# Editing a minibinder against an ACT domain-containing protein

The target is an ACT domain-containing protein from Bacteroidia.

Target sequence: MRQIVITISEIYLNRLSIVAEELHKEGLIITHLYEFGVIIGVAEEELIPRIRAHKEIVSLVEEKKIDIPPPYTEIQ

Starting binder sequence: SLRDLMRLLRNLRQLRQALQELRNNGMSAAKAEAFKIALEQQIRRAEKIAAEGESEESRQAKREAREAARILRELQKELAAMQ

Here is the predicted structure of the unmutated complex.
Amino acid sequence: MRQIVITISEIYLNRLSIVAEELHKEGLIITHLYEFGVIIGVAEEELIPRIRAHKEIVSLVEEKKIDIPPPYTEIQ
Amino acid sequence: SLRDLMRLLRNLRQLRQALQELRNNGMSAAKAEAFKIALEQQIRRAEKIAAEGESEESRQAKREAREAARILRELQKELAAMQ
Repeated sequence: MRQIVITISEIYLNRLSIVAEELHKEGLIITHLYEFGVIIGVAEEELIPRIRAHKEIVSLVEEKKIDIPPPYTEIQ
Repeated sequence: SLRDLMRLLRNLRQLRQALQELRNNGMSAAKAEAFKIALEQQIRRAEKIAAEGESEESRQAKREAREAARILRELQKELAAMQ
């Protein structure tokens, strides 16, 4: 798994929680959700291309490897 | 609108807190890029609010949005200095 940092396009910020849930369904384990449009999470490397393809994302950068998945942060 | 201003101010508070945490715990290139884009987005929102309307409520919102934009630009400088 890899930690990734995602920036969401400003035109989707009014639906940020919906976008985050869609990404979670794609296999993203969200650890931080900032209302200004930054999502930090962990995903299997094989799932990253599919996550990156979401139109709402303006930037996705991979960071360090993660061996044990963090607890899912519920999005309200 | 007042709703837009309130959201801008809440986002500013989150950005200030998040940057302080990154200063204390370490910045990564991934987080720096993400926060750079987010700051640019919020500056554009602040400037849009500052340009709207002429009512008394609108004038107060404009003053607060201009101050928010000033603070956001200070945060841009702080982020650049962390890199």

All structures and effects on binding described here were computed, and none was measured.

## Step 1: Leu15→Asp

Leu15→Asp, in the binder's first helix, gave a large predicted loss. Leucine had rested against the target's Phe36, and aspartate still reached that ring. The likely trouble was chemical: a carboxylate is costly to take out of water and a poor partner for an aromatic face. A new hydrogen bond from the binder's Ala34 backbone to target Thr7 did not compensate, and the starting design remained the incumbent.

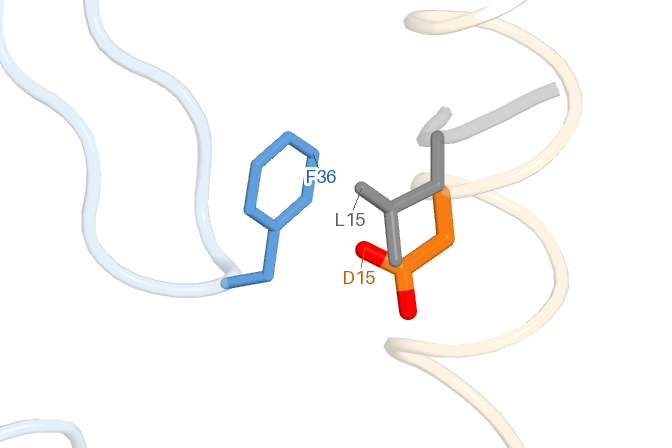
Leu15→Asp beside target Phe36, with the old side chain in gray, the new one in orange and the target's residues in blue. In every panel, a dashed line is a polar contact in that particular model; the text counts only contacts that most of the models share.

## Step 2: Leu15→Ile + Ala18→Phe

Together, Leu15→Ile + Ala18→Phe were predicted to impair binding. Isoleucine kept the contact with target Phe36, and phenylalanine extended position 18's reach from target Tyr34 to Phe36 as well. However, the binder's own Phe35, on the second helix, lost touch with both rings, while its Gln41 gained contacts nearby at target Ser9 and Glu10. The added bulk may have displaced Phe35, though neither edit was isolated.

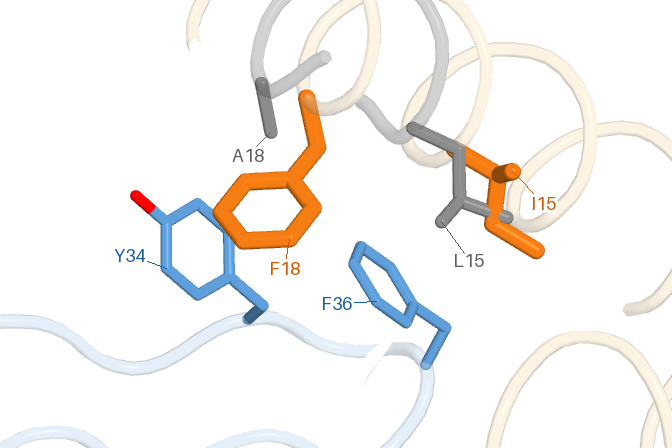
Leu15→Ile + Ala18→Phe with target Tyr34 and Phe36.

## Step 3: Lys31→Gln

Lys31→Gln was predicted to be harmful. From the second helix, lysine had lain against the target's Ile40, whereas glutamine only grazed Val5, Ile40 and Glu63. Lysine has a long hydrocarbon stem beneath its charge, and the shorter amide probably offered too little nonpolar surface to cover this patch.

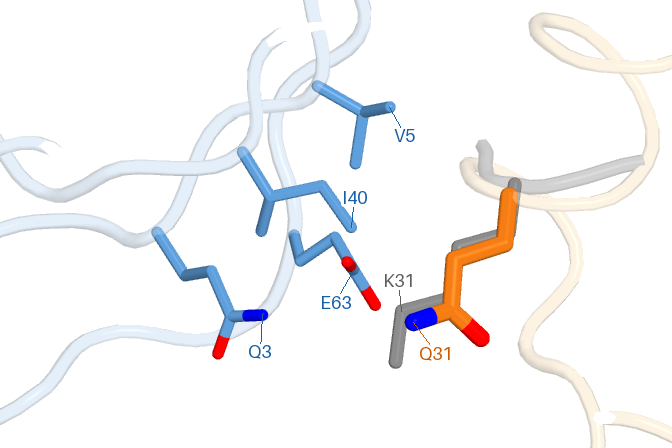
Lys31→Gln near target Gln3, Val5, Ile40 and Glu63.

## Step 4: Ala18→His + Ser28→Asp

A large predicted loss followed Ala18→His + Ser28→Asp. In the incumbent, Ala18 touched target Tyr34, and Ser28, in the loop between the first two helices, hydrogen-bonded to target Glu63. The edited binder could not be placed reliably, so its contacts could not be read. Histidine might crowd the aromatic site and aspartate might repel Glu63, but their shares are unknown.

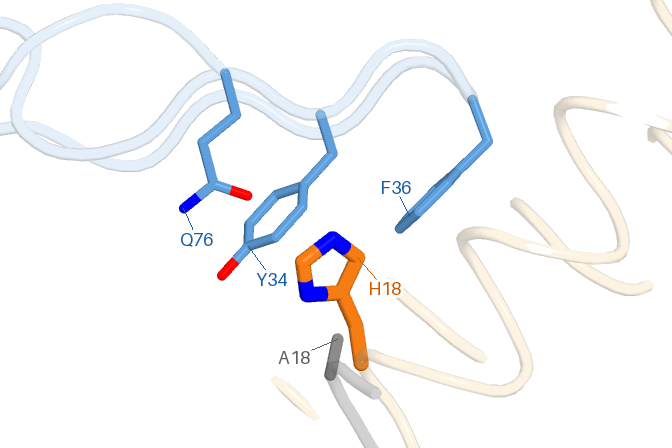
Ala18→His with target Tyr34, Phe36 and Gln76.

## Step 5: Arg44→Tyr

Arg44→Tyr was predicted to be harmless, but brought no gain and was not kept. Arginine, on the second helix, had formed a salt bridge with target Glu10, and tyrosine found no lasting partner. Meanwhile the binder's Gln41 gained a hydrogen bond to the Glu10 backbone, and its Gln42 also bonded to that residue. These may have replaced the bridge, or the bridge may have contributed little.

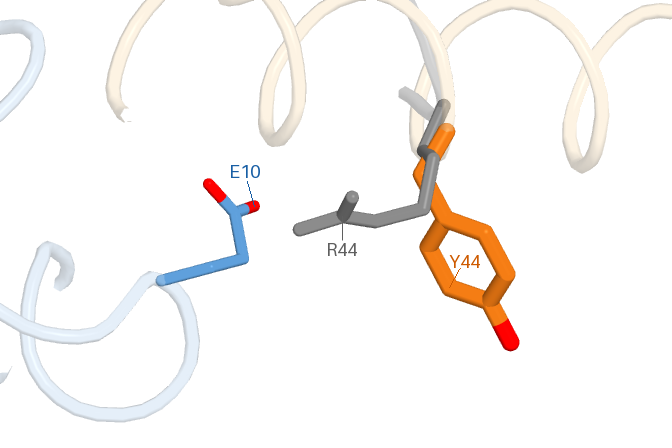
Arg44→Tyr beside target Glu10.

## Step 6: Ala34→Met

Ala34→Met was predicted to impair binding severely. Alanine had sat against Val38 in the target's sheet, while methionine reached toward Val5 and Val61 instead. Farther along the second helix, the binder's Ile37 left target Thr7, and its Gln41 stopped resting against target Glu10. The longer side chain probably propped the helix away from the sheet, even though it found hydrophobic partners.

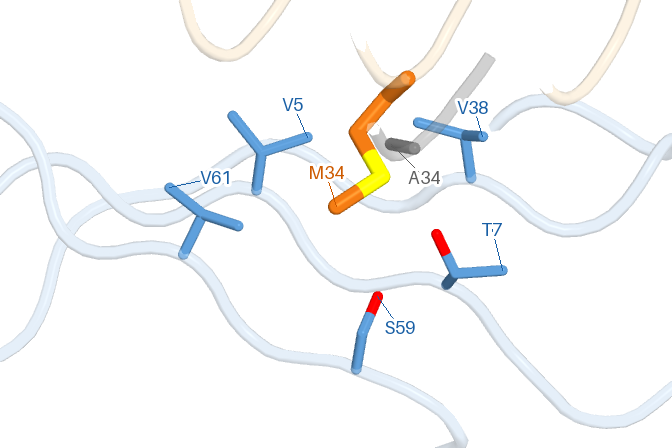
Ala34→Met among target Val5, Thr7, Val38, Ser59 and Val61.

## Step 7: Ala30→Leu

With Ala30→Leu, the predicted loss was large. Alanine, near the start of the second helix, had nestled among the target's Val5, Val61 and Glu63. The leucine variant had no dependable bound arrangement. A plausible reading is that the site had room for a methyl group but not for a long, branched side chain.

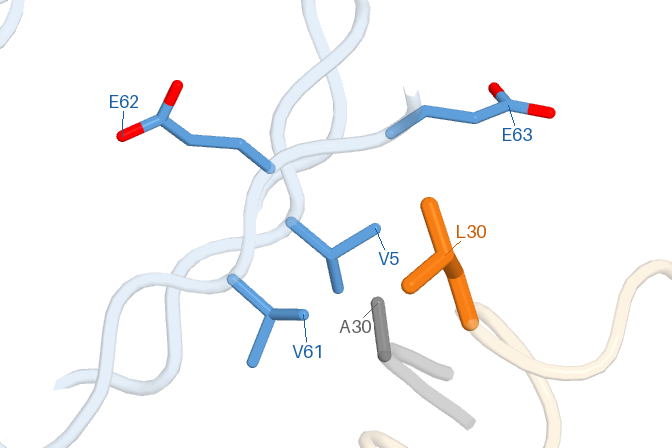
Ala30→Leu with target Val5, Val61, Glu62 and Glu63.

## Step 8: Ala18→Met

On its own, Ala18→Met was predicted to be harmful. Position 18 traded its contact with target Tyr34 for one with Phe36, and the binder's Phe35 lost both rings, as it had in step 2. Here a single edit was enough to cause this, suggesting that a small residue at 18 leaves Phe35 room to meet the target.

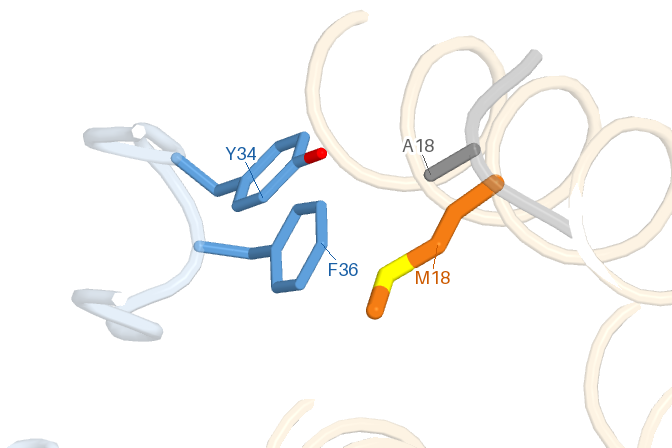
Ala18→Met beside target Tyr34 and Phe36.

## Step 9: Leu15→Val + Ala18→Met

Leu15→Val + Ala18→Met also came out as a predicted loss. Valine still touched target Phe36, and methionine now met both Tyr34 and Phe36, but the binder's Phe35 again lost Tyr34. New hydrogen bonds joined binder Glu21 to target Tyr34, the binder's Ala34 backbone to target Thr7, and binder Gln41 to the target's Glu10 backbone. Neither these bonds nor the smaller neighbour at 15 rescued methionine.

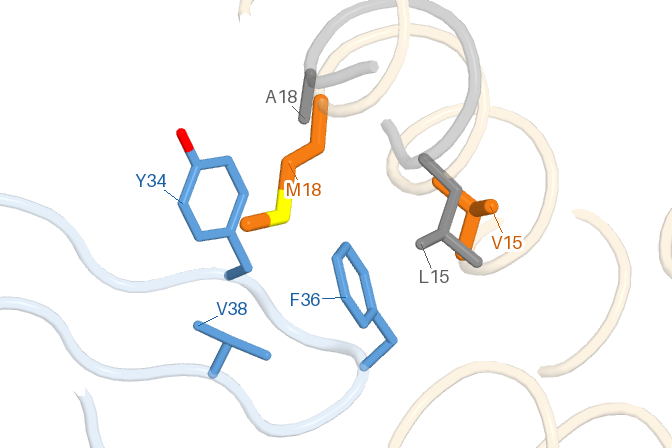
Leu15→Val + Ala18→Met with target Tyr34, Phe36 and Val38.

## Step 10: Gln17→Asn + Lys31→Ile

The pair Gln17→Asn + Lys31→Ile was predicted to be harmless, and the incumbent stayed. Position 17, on the first helix, had no stable target contact with either amide. Isoleucine at 31 kept target Ile40 and added Val5, while the binder's Gln41 bonded to the target's Glu10 backbone. Alongside step 3, this suggests that nonpolar surface matters more than charge at 31.

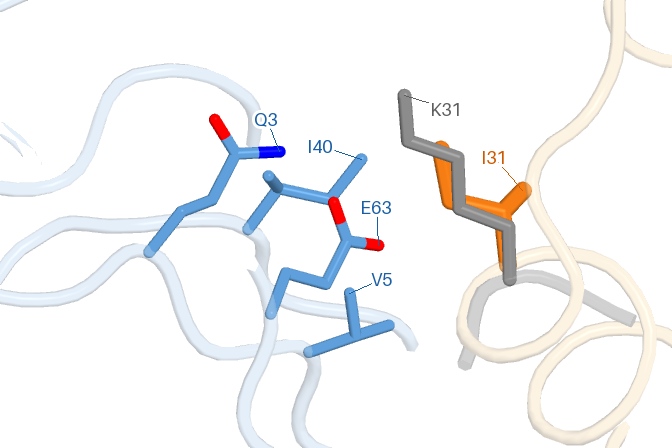
Lys31→Ile near target Gln3, Val5, Ile40 and Glu63.

## Step 11: Leu15→Lys + Ala30→Gly

Leu15→Lys + Ala30→Gly was predicted to be very harmful. Lysine still touched target Phe36 but brought a charge to it. Glycine gave up alanine's snug fit among target Val5, Val61 and Glu63, making only a backbone hydrogen bond to Glu63, and may have loosened the helix. Either edit could be responsible. New contacts from the binder's Ala34 backbone to target Thr7 and from its Phe35 to target Val38 did not offset the loss.

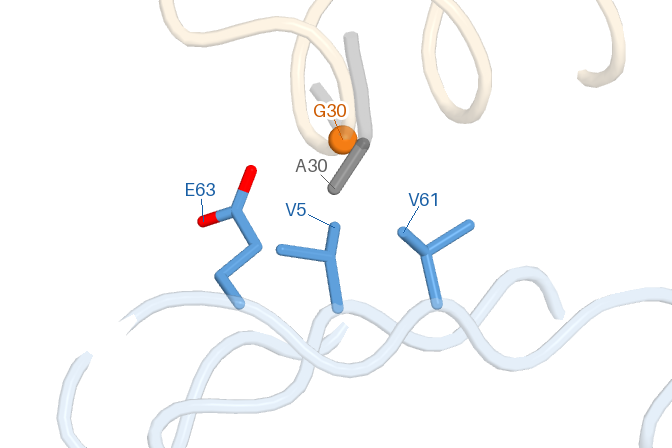
Ala30→Gly with target Val5, Val61 and Glu63.

## Step 12: Leu2→Arg + Arg45→Met

Leu2→Arg + Arg45→Met gave a predicted gain and became the new incumbent. Position 2, at the start of the first helix, had no lasting target contact before or after. Arg45, on the second helix, had none either, and methionine only brushed target Glu10. These contacts do not explain the gain. An effect on the binder's own fold or surface is possible, and neither edit can be credited alone.

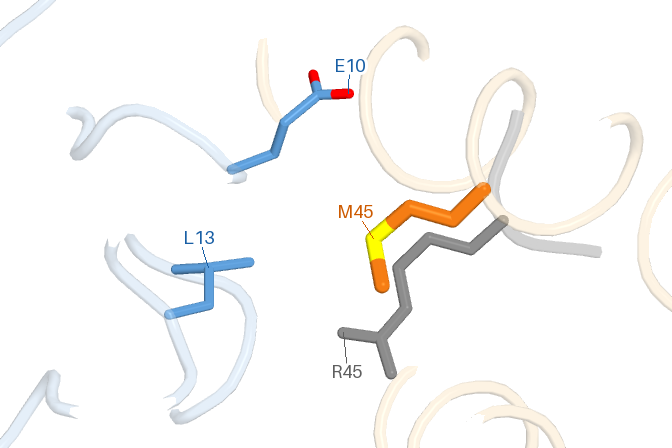
Arg45→Met near target Glu10 and Leu13.

## Step 13: Arg44→Pro

Against the new incumbent, Arg44→Pro produced a large predicted loss. The salt bridge to target Glu10 disappeared, although the binder's Phe35 gained target Val38 and its Gln41 bonded to the Glu10 backbone. Tyrosine had dropped the same bridge at no evident cost, so the backbone is the likelier explanation. Proline lacks the amide hydrogen that a helix needs and probably distorted this one.

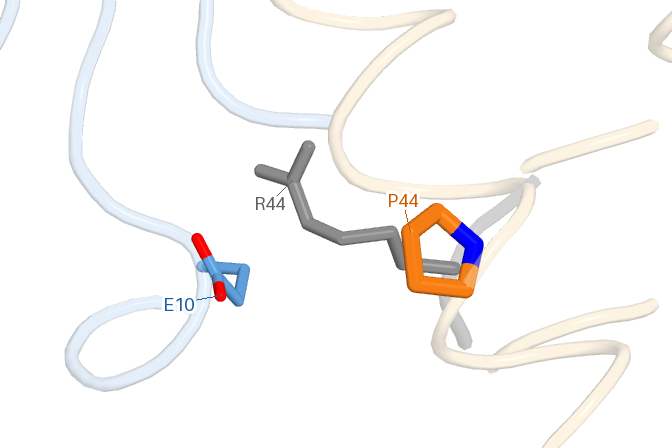
Arg44→Pro beside target Glu10.

## Step 14: Ser28→Ala

Ser28→Ala was predicted to impair binding. Removing the hydroxyl broke the loop's hydrogen bond to target Glu63, leaving only a faint contact, and a new touch between binder Phe35 and target Val38 did not make up for it. This site appears to favor a hydrogen-bond donor, which the aspartate of step 4 also lacked.

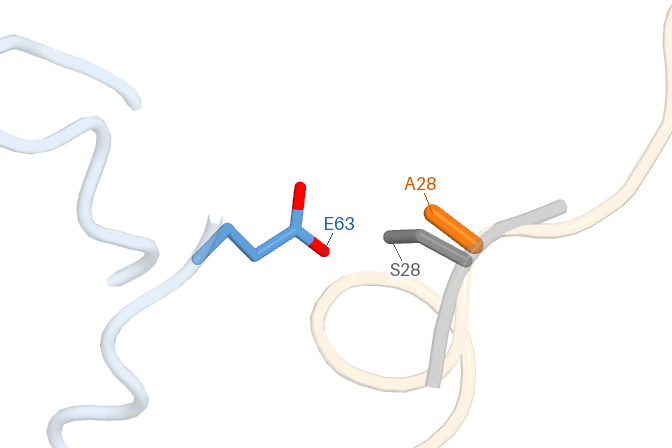
Ser28→Ala beside target Glu63.

## Step 15: Glu54→Asp

Glu54→Asp was predicted to improve binding and was carried forward. This loop position made no sustained target contact with either acid. Elsewhere, the binder's Gln42 regained a contact with target Phe36 that the starting design had also made. Aspartate often suits tight turns and may have steadied the loop, but any link to the interface was indirect and remains uncertain.

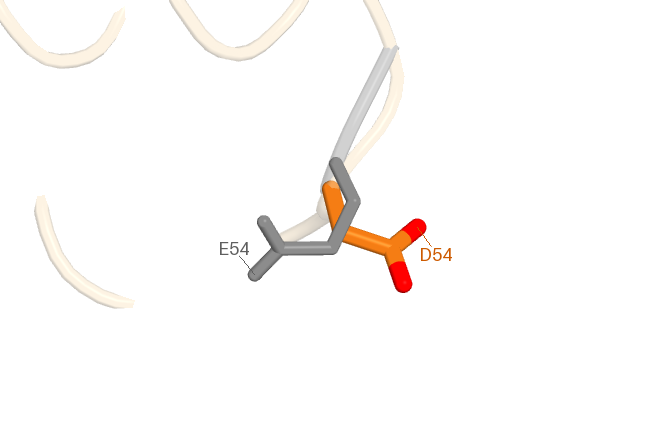
Glu54→Asp, with no target residue close enough to be drawn.

## Step 16: Glu21→Ala + Ala30→Ser

The outcome of Glu21→Ala + Ala30→Ser was a predicted loss. On the first helix, position 21 gave up a marginal contact with target Tyr34. Serine at 30 kept target Val5, Val61 and Glu63 and added a hydrogen bond to Glu63. A hydroxyl beside the valines, or serine's weaker preference for helices, might have outweighed that bond, but the edit at 21 could also have contributed.

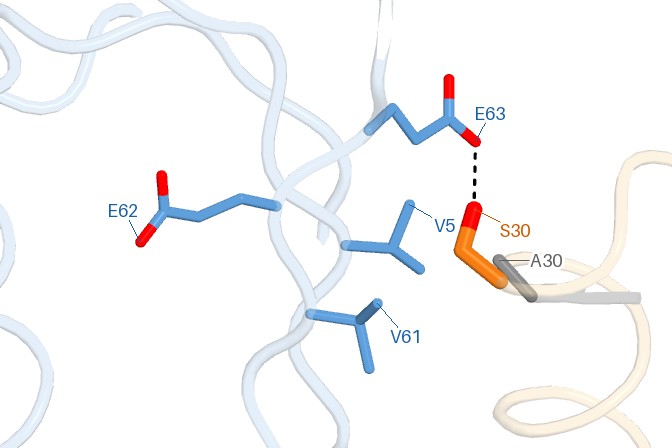
Ala30→Ser among target Val5, Val61, Glu62 and Glu63.

## Step 17: Gln41→Asn

Gln41→Asn was predicted to impair binding greatly. From the second helix, glutamine had hydrogen-bonded to the backbone of target Ile8 while lying against Glu10. Asparagine, one methylene shorter, stayed against Glu10 and bonded to it instead. The binder's Ile37 also lost target Thr7, and its Gln42 lost target Phe36. Glutamine's reach to Ile8 probably held this stretch of helix in position.

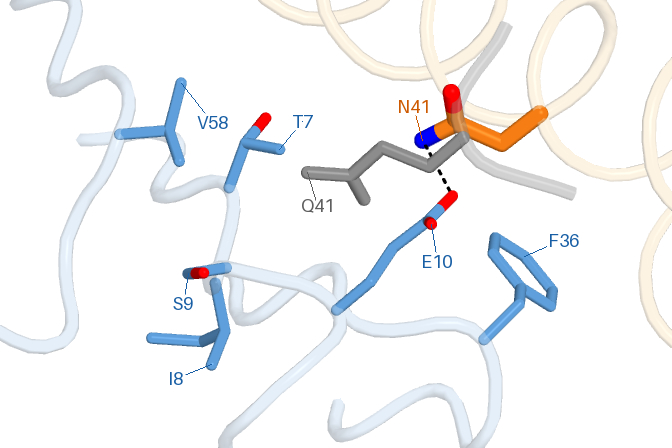
Gln41→Asn with target Thr7, Ile8, Ser9, Glu10, Phe36 and Val58.

## Step 18: Glu33→Asp

Glu33→Asp was predicted to be harmless and was not adopted. Both acids only skimmed target Val61 from the second helix, so shortening this side chain apparently gave up little.

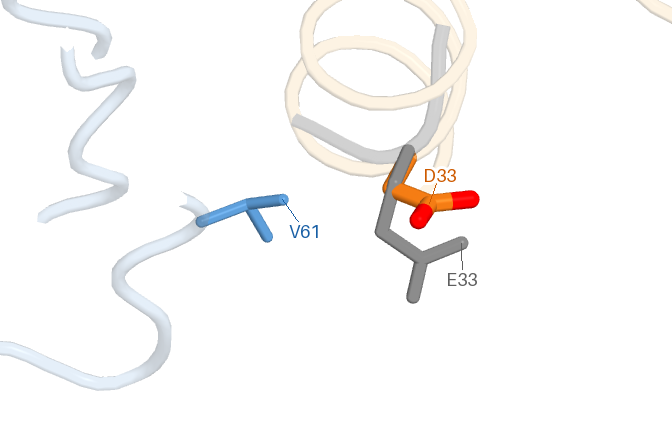
Glu33→Asp beside target Val61.

## The final design

The best design overall carried Leu2→Arg + Arg45→Met + Glu54→Asp. It showed a large predicted gain over the start and a confidently modelled interface, with nearly the same contacts as before.

Final binder sequence: SRRDLMRLLRNLRQLRQALQELRNNGMSAAKAEAFKIALEQQIRMAEKIAAEGDSEESRQAKREAREAARILRELQKELAAMQ

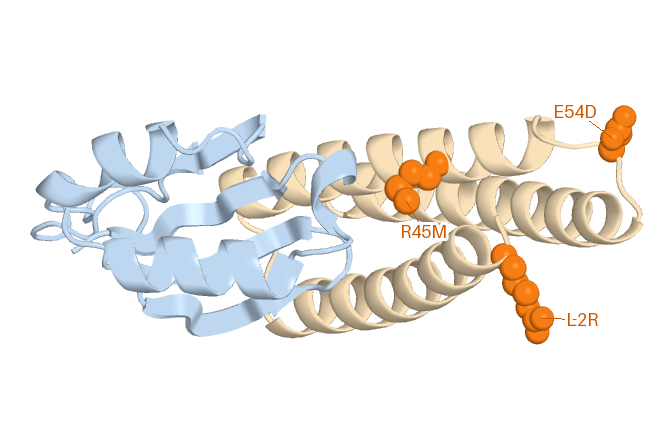
The whole final complex, with the target in pale blue, the binder in pale orange and the side chains that differ from the start as orange spheres.

## What this target wants from a binder

The predictions favor nonpolar cover for the target's Tyr34 and Phe36. Binder Leu15 and Phe35 supplied it, supported by Asn11, Gln14, Ala38 and Gln42, while Arg10 paired with neighbouring target Glu35. Of these, only position 15 was edited, and charge there is best avoided. Position 18 should stay small, apparently to leave room for Phe35.

Against the target's sheet, the predictions favor alanine at binder positions 30 and 34, where larger side chains brought large losses. Position 31 seems to need hydrocarbon surface for target Ile40, from lysine or isoleucine.

The favored polar anchors are the hydroxyl of binder Ser28 for target Glu63 and the full length of binder Gln41 for the target's Ile8 backbone. The salt bridge from binder Arg44 appears dispensable, but proline should be kept out of that helix.

Extra contacts alone did not make a design better. The predictions favor preserving this close-fitting core and exploring positions at its edge or beyond, where the retained edits lay.